The target is a PF09365 family protein from Leptospira borgpetersenii.

Target sequence: MLRPSTLDFLKKLAKNNSKSWLEKNKDLFVEAKADFENLITELIVGLAKSNPSLAEVDPKKCIFRIYRDVRFSKNKEPYKTNFGASIGATGKDLGKPLFYLHVQPGGESFLAGGLYMPDSPTLKKVREHILKNSKSLKKSFRKKSLLKNSADFRI

Starting minibinder sequence: DEEEEDAYVRRAAKFLKAVPGQEMTDEQREKFRRLGRVRLEVVRKLKARGKPVTAKNFLEILLENPDLARRYLKENEGHDFFLIILPLDQ

Every structure and binding outcome here comes from computation, and none has been measured.

The first design swaps T54R and K56V. Binder Thr54, in a loop, only grazes target Ile155, while Lys56 in helix 3 rests against target Leu147. The variant is predicted to lose affinity for the target. It finds no reliable docking position, so there are no new contacts to read. A bulky arginine or a β-branched valine in a helix could be responsible, and the starting design remains the incumbent.

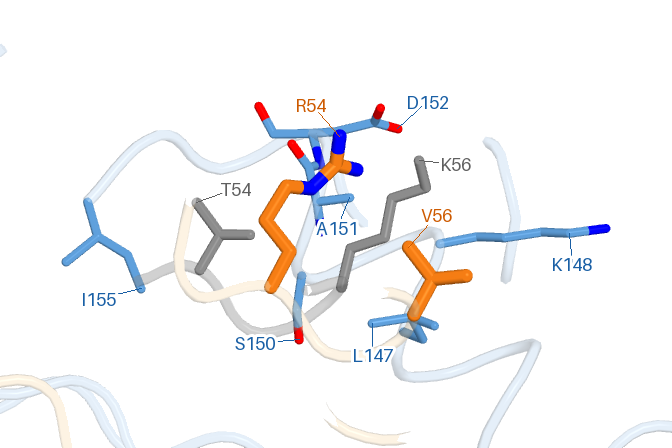
K56V and T54R laid onto the earlier design's pose near target Leu147 and Ile155, with old side chains gray, new ones orange and target residues blue. The close-ups each come from a single predicted structure, whose polar contacts are dashed; the description keeps to bonds found in a majority of the models.

Next come R11K and D80E. Arg11, in binder helix 1, hydrogen-bonds to the backbone of target Gly107 and leans on Phe110; loop residue Asp80 makes a backbone hydrogen bond with target Met117. So, the variant versus the incumbent: they are expected to bind about the same. Lys11 keeps both contacts and adds target Glu108, while Glu80 keeps its bond and reaches target Tyr116. Preserving charge and hydrogen bonding probably explains the tie, and neither swap is kept.

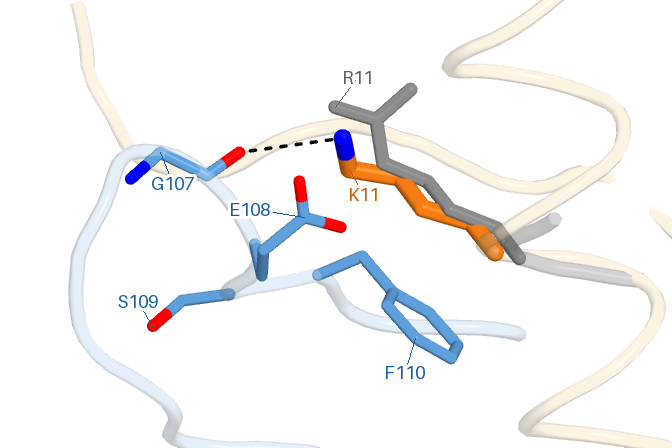
R11K beside target Gly107, Glu108 and Phe110.

The third design pairs A18L with I85F. Ala18 in helix 1 sits against target Tyr100, and Ile85 in the binder's strand against target Phe110. With these swaps, the modelled binder grips the target far worse. No dependable pose emerges. Both side chains grow where the originals already meet aromatic rings, so I suspect crowding at one site or both.

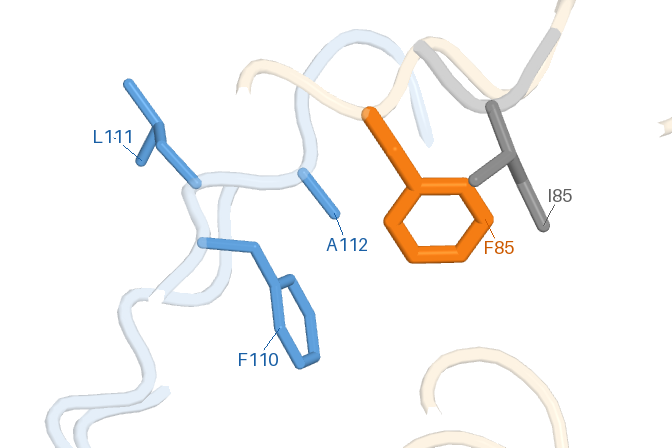
I85F near target Phe110, Leu111 and Ala112.

R10D and F15Y both alter helix 1, where Arg10 forms a salt bridge with target Glu108 and Phe15 nestles among target Tyr100, Phe110 and Ala112. Put simply, the pair is predicted to make the binder stick much less tightly. The complex has no trustworthy pose. Aspartate would face a like charge, and tyrosine would bring a hydroxyl into a largely nonpolar patch; either could hurt.

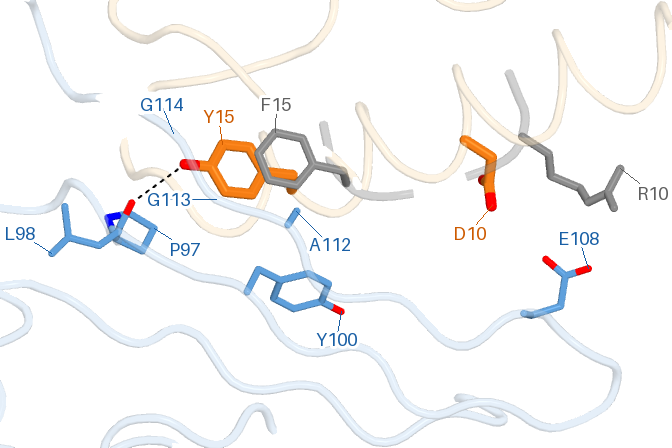
F15Y and R10D with target Tyr100, Glu108 and Ala112.

The next design combines K56G, L63G and D80E. In helix 3, Lys56 contacts target Leu147 and Leu63 contacts target Leu137, while Asp80 has its backbone bond to target Met117. This variant is predicted to gain affinity, and it becomes the incumbent. Gly56 makes no lasting contact, Gly63 just brushes target Ile130, Asn133 and Ser134, and Glu80 keeps the bond. The contacts don't explain the gain, though shedding side chains may let helix 3 settle differently.

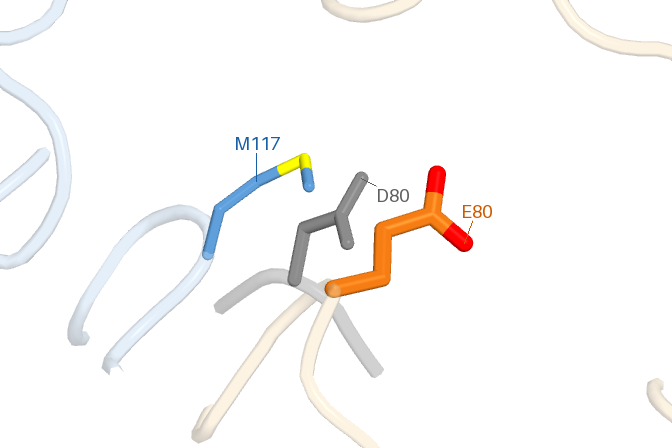
D80E next to target Met117.

Then come A69L and E80D. Ala69 in helix 4 hardly reaches Ile130 and Leu131 on a target helix, and Glu80 bonds to the backbone of target Met117. Set against the incumbent, the variant binds tighter in the prediction, and both swaps are kept. Leu69 now fits against both hydrophobic residues, and Asp80 adds packing with Met117 to its bond. Filling the gap at 69 is the likelier cause, since the two acids at 80 have looked interchangeable.

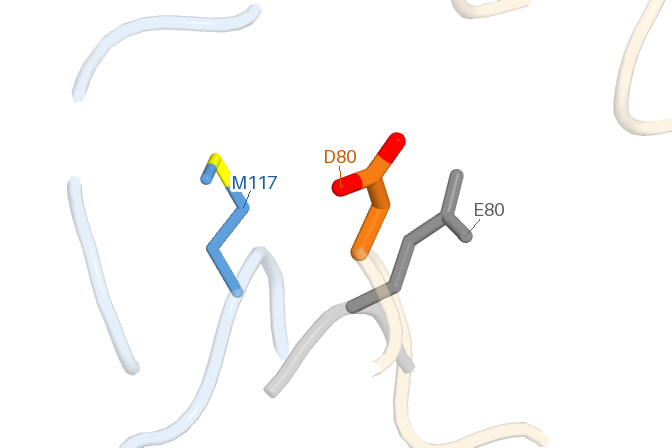
E80D next to target Met117.

The seventh design tries A55M and H79L. Ala55 in helix 3 skims target Ser150, Ala151 and Phe153, and loop residue His79 has no consistent partner. With these swaps, the binder is expected to grip the target better, and it takes over as incumbent. Met55 reaches Leu111, Ala112 and Gly113 on a target strand, while Leu79 still makes no regular contact. The long, flexible methionine plausibly buries surface that alanine cannot, although it isn't tested alone.

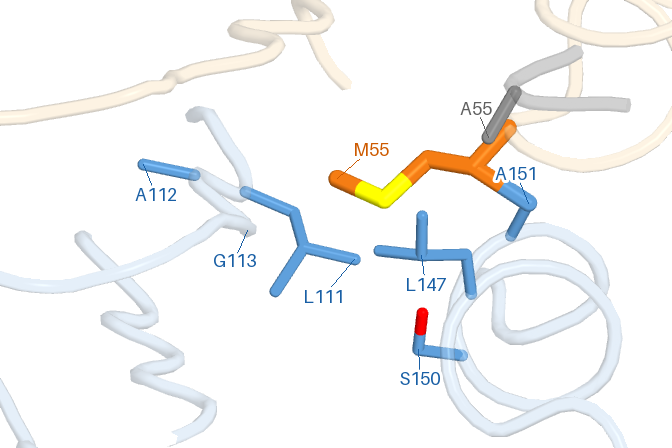
A55M with target Leu111, Ala112, Gly113, Ser150 and Ala151.

K14A and R70D follow. Lys14 in helix 1 lies across target His102 and Phe110, hydrogen-bonds to Gln104 and forms a salt bridge with Glu108; Arg70 in helix 4 has no stable contact in the incumbent. In short, the pair makes the modelled binder stick more tightly, and both swaps carry forward. Ala14 retains only Phe110, but Asp70 forms a salt bridge with target Arg127, and binder Pro66 picks up target Leu131. Turning a like charge into an opposite one may be the gain, and the lysine's polar contacts appear dispensable.

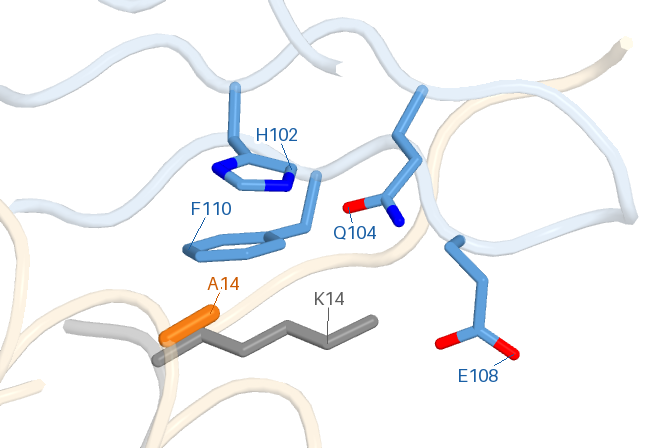
K14A with target His102, Gln104, Glu108 and Phe110.

The next design carries Y8H, N76H, D80E and F81Y. Tyr8 in helix 1 and Asn76 in helix 4 have no regular partners, Asp80 bonds to and rests on target Met117, and strand residue Phe81 lies against target Leu98 and Tyr116. The variant is computed to gain affinity and becomes the incumbent. His8 stays free and His76 grazes target Leu123. Glu80 keeps its backbone bond but shifts its packing to Tyr116, Tyr81 keeps both partners, and binder Phe82 loses Leu123. These small shifts offer no clear explanation.

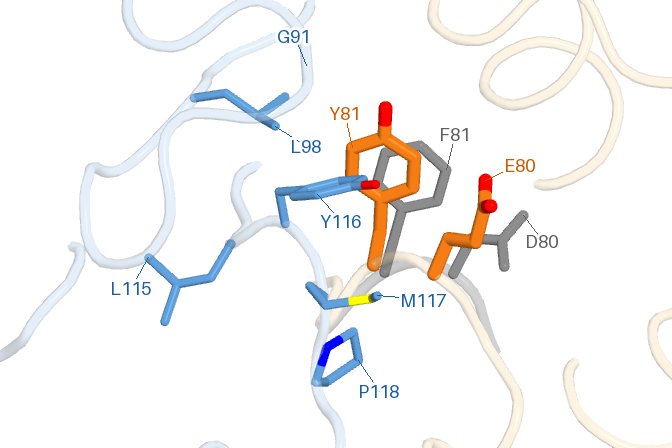
F81Y and D80E with target Leu98, Tyr116 and Met117.

Now take F15R and L83V. Phe15 is seated among target Leu98, Tyr100, Phe110 and Ala112, whereas strand residue Leu83 only skims target Gly113 and Gly114. So, variant versus incumbent: predicted binding is far weaker. The binder no longer docks convincingly. Burying a charge in that patch would be costly, and the earlier tyrosine result also fits a dislike of polar groups at 15, though each came with a second swap.

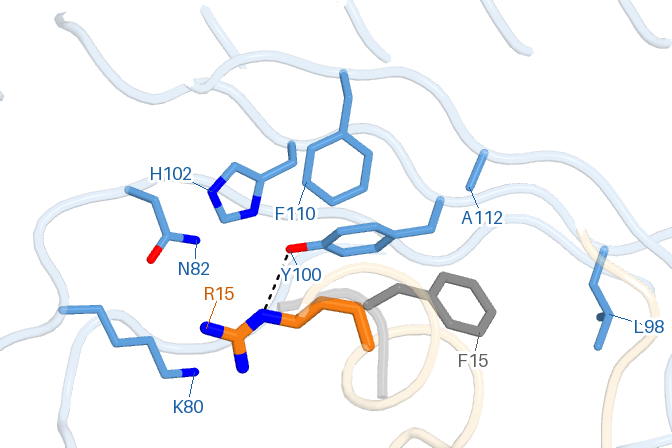
F15R among target Leu98, Tyr100, Phe110 and Ala112.

E60Y, L86Y and L88H arrive together. Glu60 in helix 3 touches target Leu137, and strand residue Leu86 pairs with the backbone of target Leu111. Leu88, in the following loop, bonds to the backbone of target Ser109 and fits against Ser109, Phe110, Leu111 and Ile155. With these swaps, the modelled grip is much worse. Tyr60 spreads over target Ser134, Leu137, Lys138 and Phe141, and Tyr86 adds packing with Leu111 and Phe153. Both backbone bonds survive, but His88 keeps only Ser109, and binder Met55 loses Leu111 and Ala112. The new aromatic contacts probably fail to repay the lost hydrophobic ones.

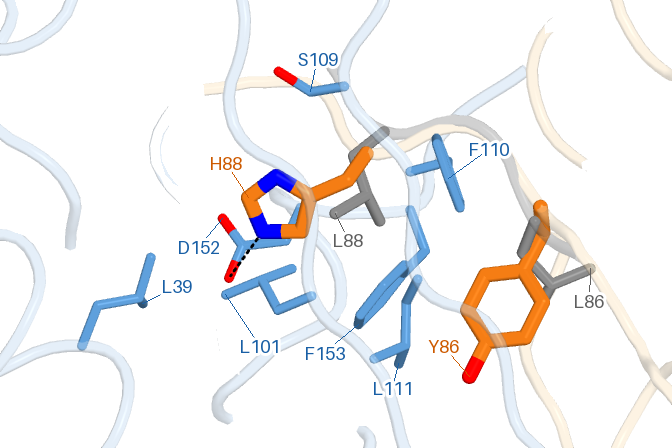
L88H and L86Y with target Ser109, Phe110, Leu111 and Phe153.

Another design tests E64D and L88I. Glu64 in helix 3 brushes target Ser134, and Leu88 holds target Ser109, Phe110, Leu111 and Ile155. Put simply, the binder is expected to stick about as before, so the incumbent stays. Asp64 hydrogen-bonds to Ser134 and forms a salt bridge with target Lys138, while Ile88 keeps everything except Ile155. Isoleucine seems an adequate substitute, and the new polar contacts may do little more than replace water.

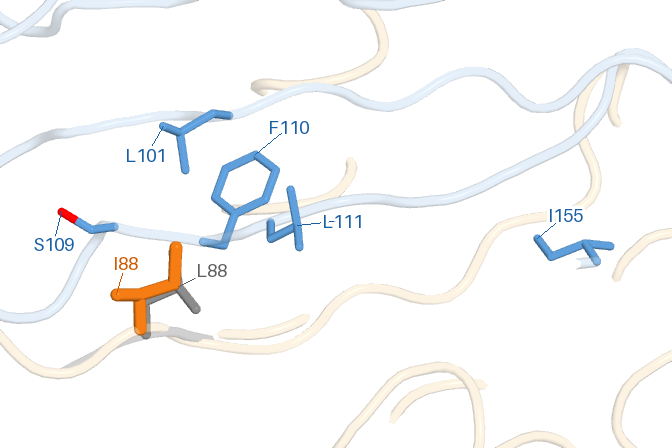
L88I with target Ser109, Phe110, Leu111 and Ile155.

Next are A14L, L59E, E64D and L69K. Ala14 touches target Phe110, Leu59 in helix 3 meets target Ile130, Glu64 skims target Ser134, and Leu69 lies against target Arg127, Ile130 and Leu131. The variant is predicted to lose affinity. Leu14 adds target His102, Glu59 moves to target Phe141, Asp64 has no lasting partner, and Lys69 keeps only Leu131. Elsewhere, binder Phe15 loses Phe110, Asp70 loses its salt bridge, and Phe82 loses target Val126. Charging both leucines that covered Ile130 is the likeliest problem.

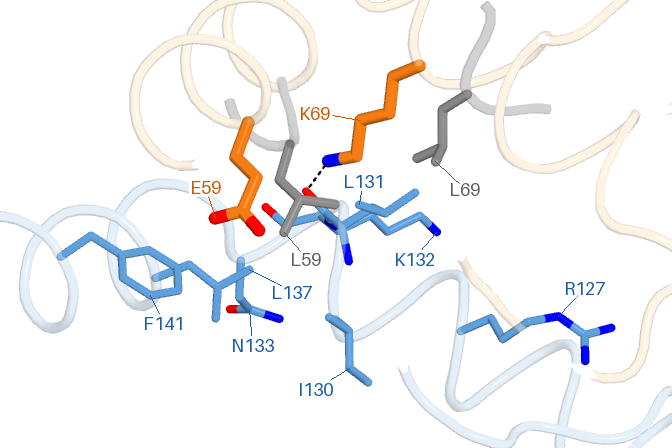
L59E and L69K with target Arg127, Ile130, Leu131 and Phe141.

L88F and D89G sit side by side in the binder's terminal loop. Leu88 engages target Ser109, Phe110, Leu111 and Ile155, while Asp89 has no consistent partner. Compared with the incumbent, the variant binds about the same in the prediction, and it is not kept. Phe88 retains Ser109, including the backbone bond, and Phe110, but trades the other two for target Leu39 and Leu101; Gly89 stays free. This site seems to accept hydrophobic side chains of several shapes.

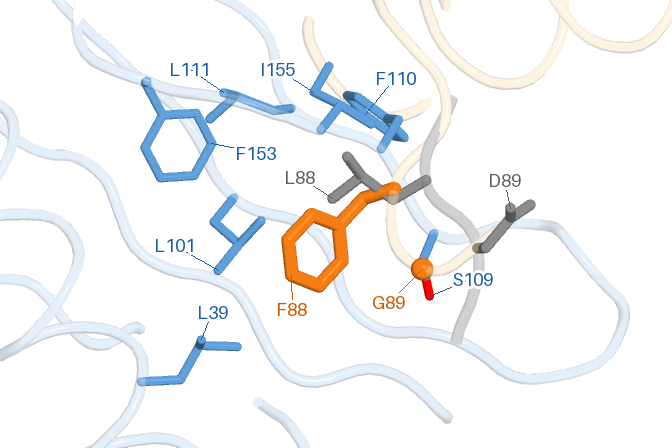
L88F and D89G with target Leu39, Leu101, Ser109 and Phe110.

Then we have R11I and E77Q. Arg11 bonds to the backbone of target Gly107 and leans on Phe110, and loop residue Glu77 just grazes target Ser120 and Leu123. With this pair, the binder is computed to grip far worse. Ile11 keeps Phe110 but loses the hydrogen bond, Gln77 still grazes Leu123, and binder Arg10 adds packing with target Glu108. Since lysine kept that bond and was tolerated, position 11 probably needs a long, positively charged donor, though the lost charge at 77 could contribute.

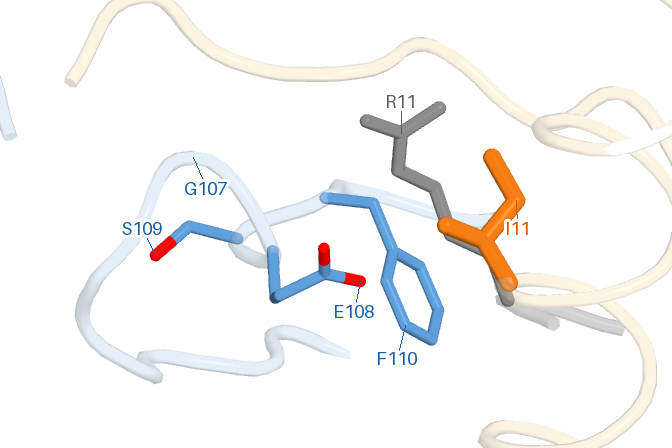
R11I beside target Gly107, Glu108 and Phe110.

R10P and G63D follow. Arg10 has its salt bridge with target Glu108, and Gly63 lightly meets target Ile130, Leu131 and Ser134. Put simply, these swaps are predicted to make the binder stick far less tightly. Asp63 rests against Ser134 and hydrogen-bonds to it, but Pro10 has no stable contact and binder Phe15 loses target Phe110. Proline removes the salt bridge, as aspartate would have, and may distort helix 1; crowding at 63 is also possible.

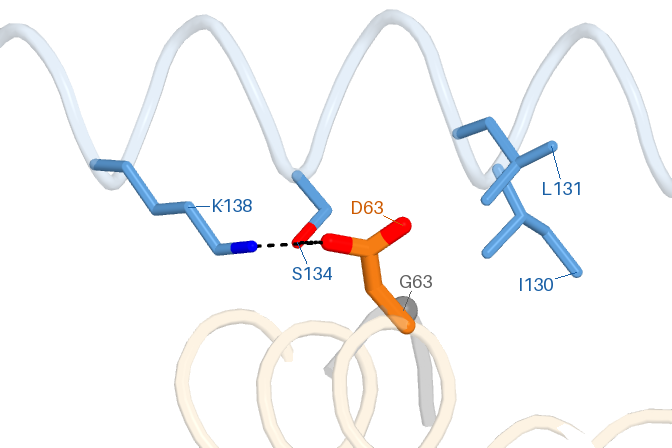
G63D with target Ile130, Leu131 and Ser134.

Another design brings A14L, L69F, D70E and I84L. Ala14 touches target Phe110, Leu69 meets target Arg127, Ile130 and Leu131, Asp70 pairs with Arg127, and strand residue Ile84 bonds to the backbone of target Gly113. The variant is expected to lose affinity. Glu70 and Leu84 preserve their interactions, and Leu14 adds target His102. Phe69 shifts to Ile130 and target Leu137, while binder Leu59 loses Ile130 and Phe15 loses Phe110, as in the other A14L design. The larger side chains at 14 and 69 may be displacing their neighbours.

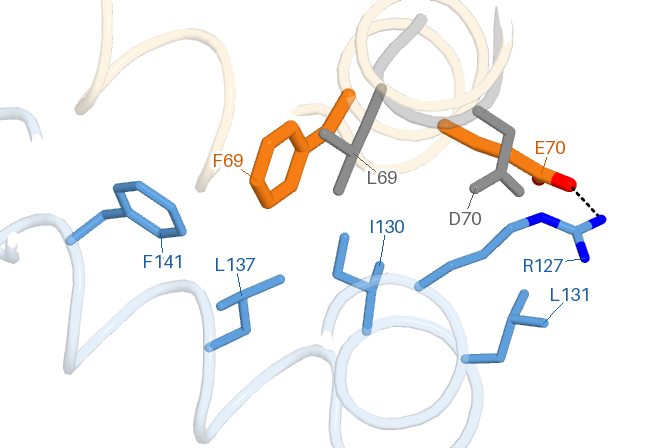
L69F and D70E with target Arg127, Ile130, Leu131 and Leu137.

The best design overall is the ninth, with a confidently modelled interface and far better predicted binding than the start. It carries Y8H, K14A, A55M, K56G, L63G, A69L, R70D, N76H, H79L, D80E and F81Y.

Its sequence: DEEEEDAHVRRAAAFLKAVPGQEMTDEQREKFRRLGRVRLEVVRKLKARGKPVTMGNFLEILGENPDLLDRYLKEHEGLEYFLIILPLDQ

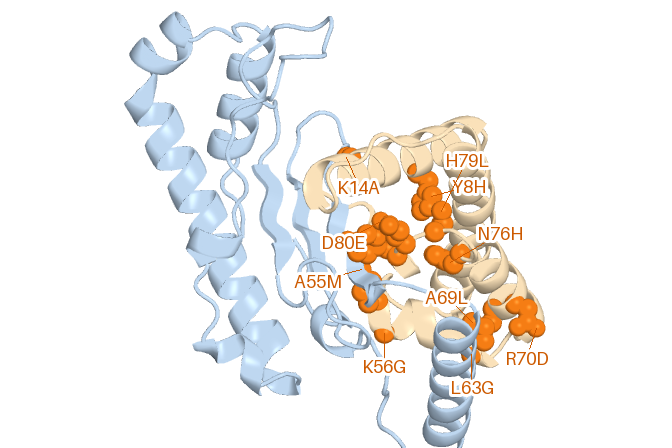
The whole final complex, with the target pale blue, the binder pale orange and side chains that differ from the start as orange spheres.

The predictions favor a binder that lays a strand along the target's, with backbone bonds from binder positions 80, 82, 84, 86 and 88 to target Met117, Leu115, Gly113, Leu111 and Ser109. Along that stretch, they accept either acid at 80, phenylalanine or tyrosine at 81, and leucine, isoleucine or phenylalanine at 88. On helix 1, they favor Phe15 in the patch around target Tyr100 and Phe110, alanines at 14 and 18, Arg10 facing target Glu108, and arginine or lysine at 11 for target Gly107. Helices 3 and 4 do best with Met55 reaching the target strand, glycines at 56 and 63, leucines at 59 and 69 covering target Ile130, and an acid at 70 opposite target Arg127.

Because the swaps came in groups, these preferences are inferences. Still, the predictions argue against polar or charged groups at 15, 59, 69 and 88, against losing the positive charge at 10 or 11, and against extra bulk at 14, 18, 85 and 86 or an aromatic ring at 69.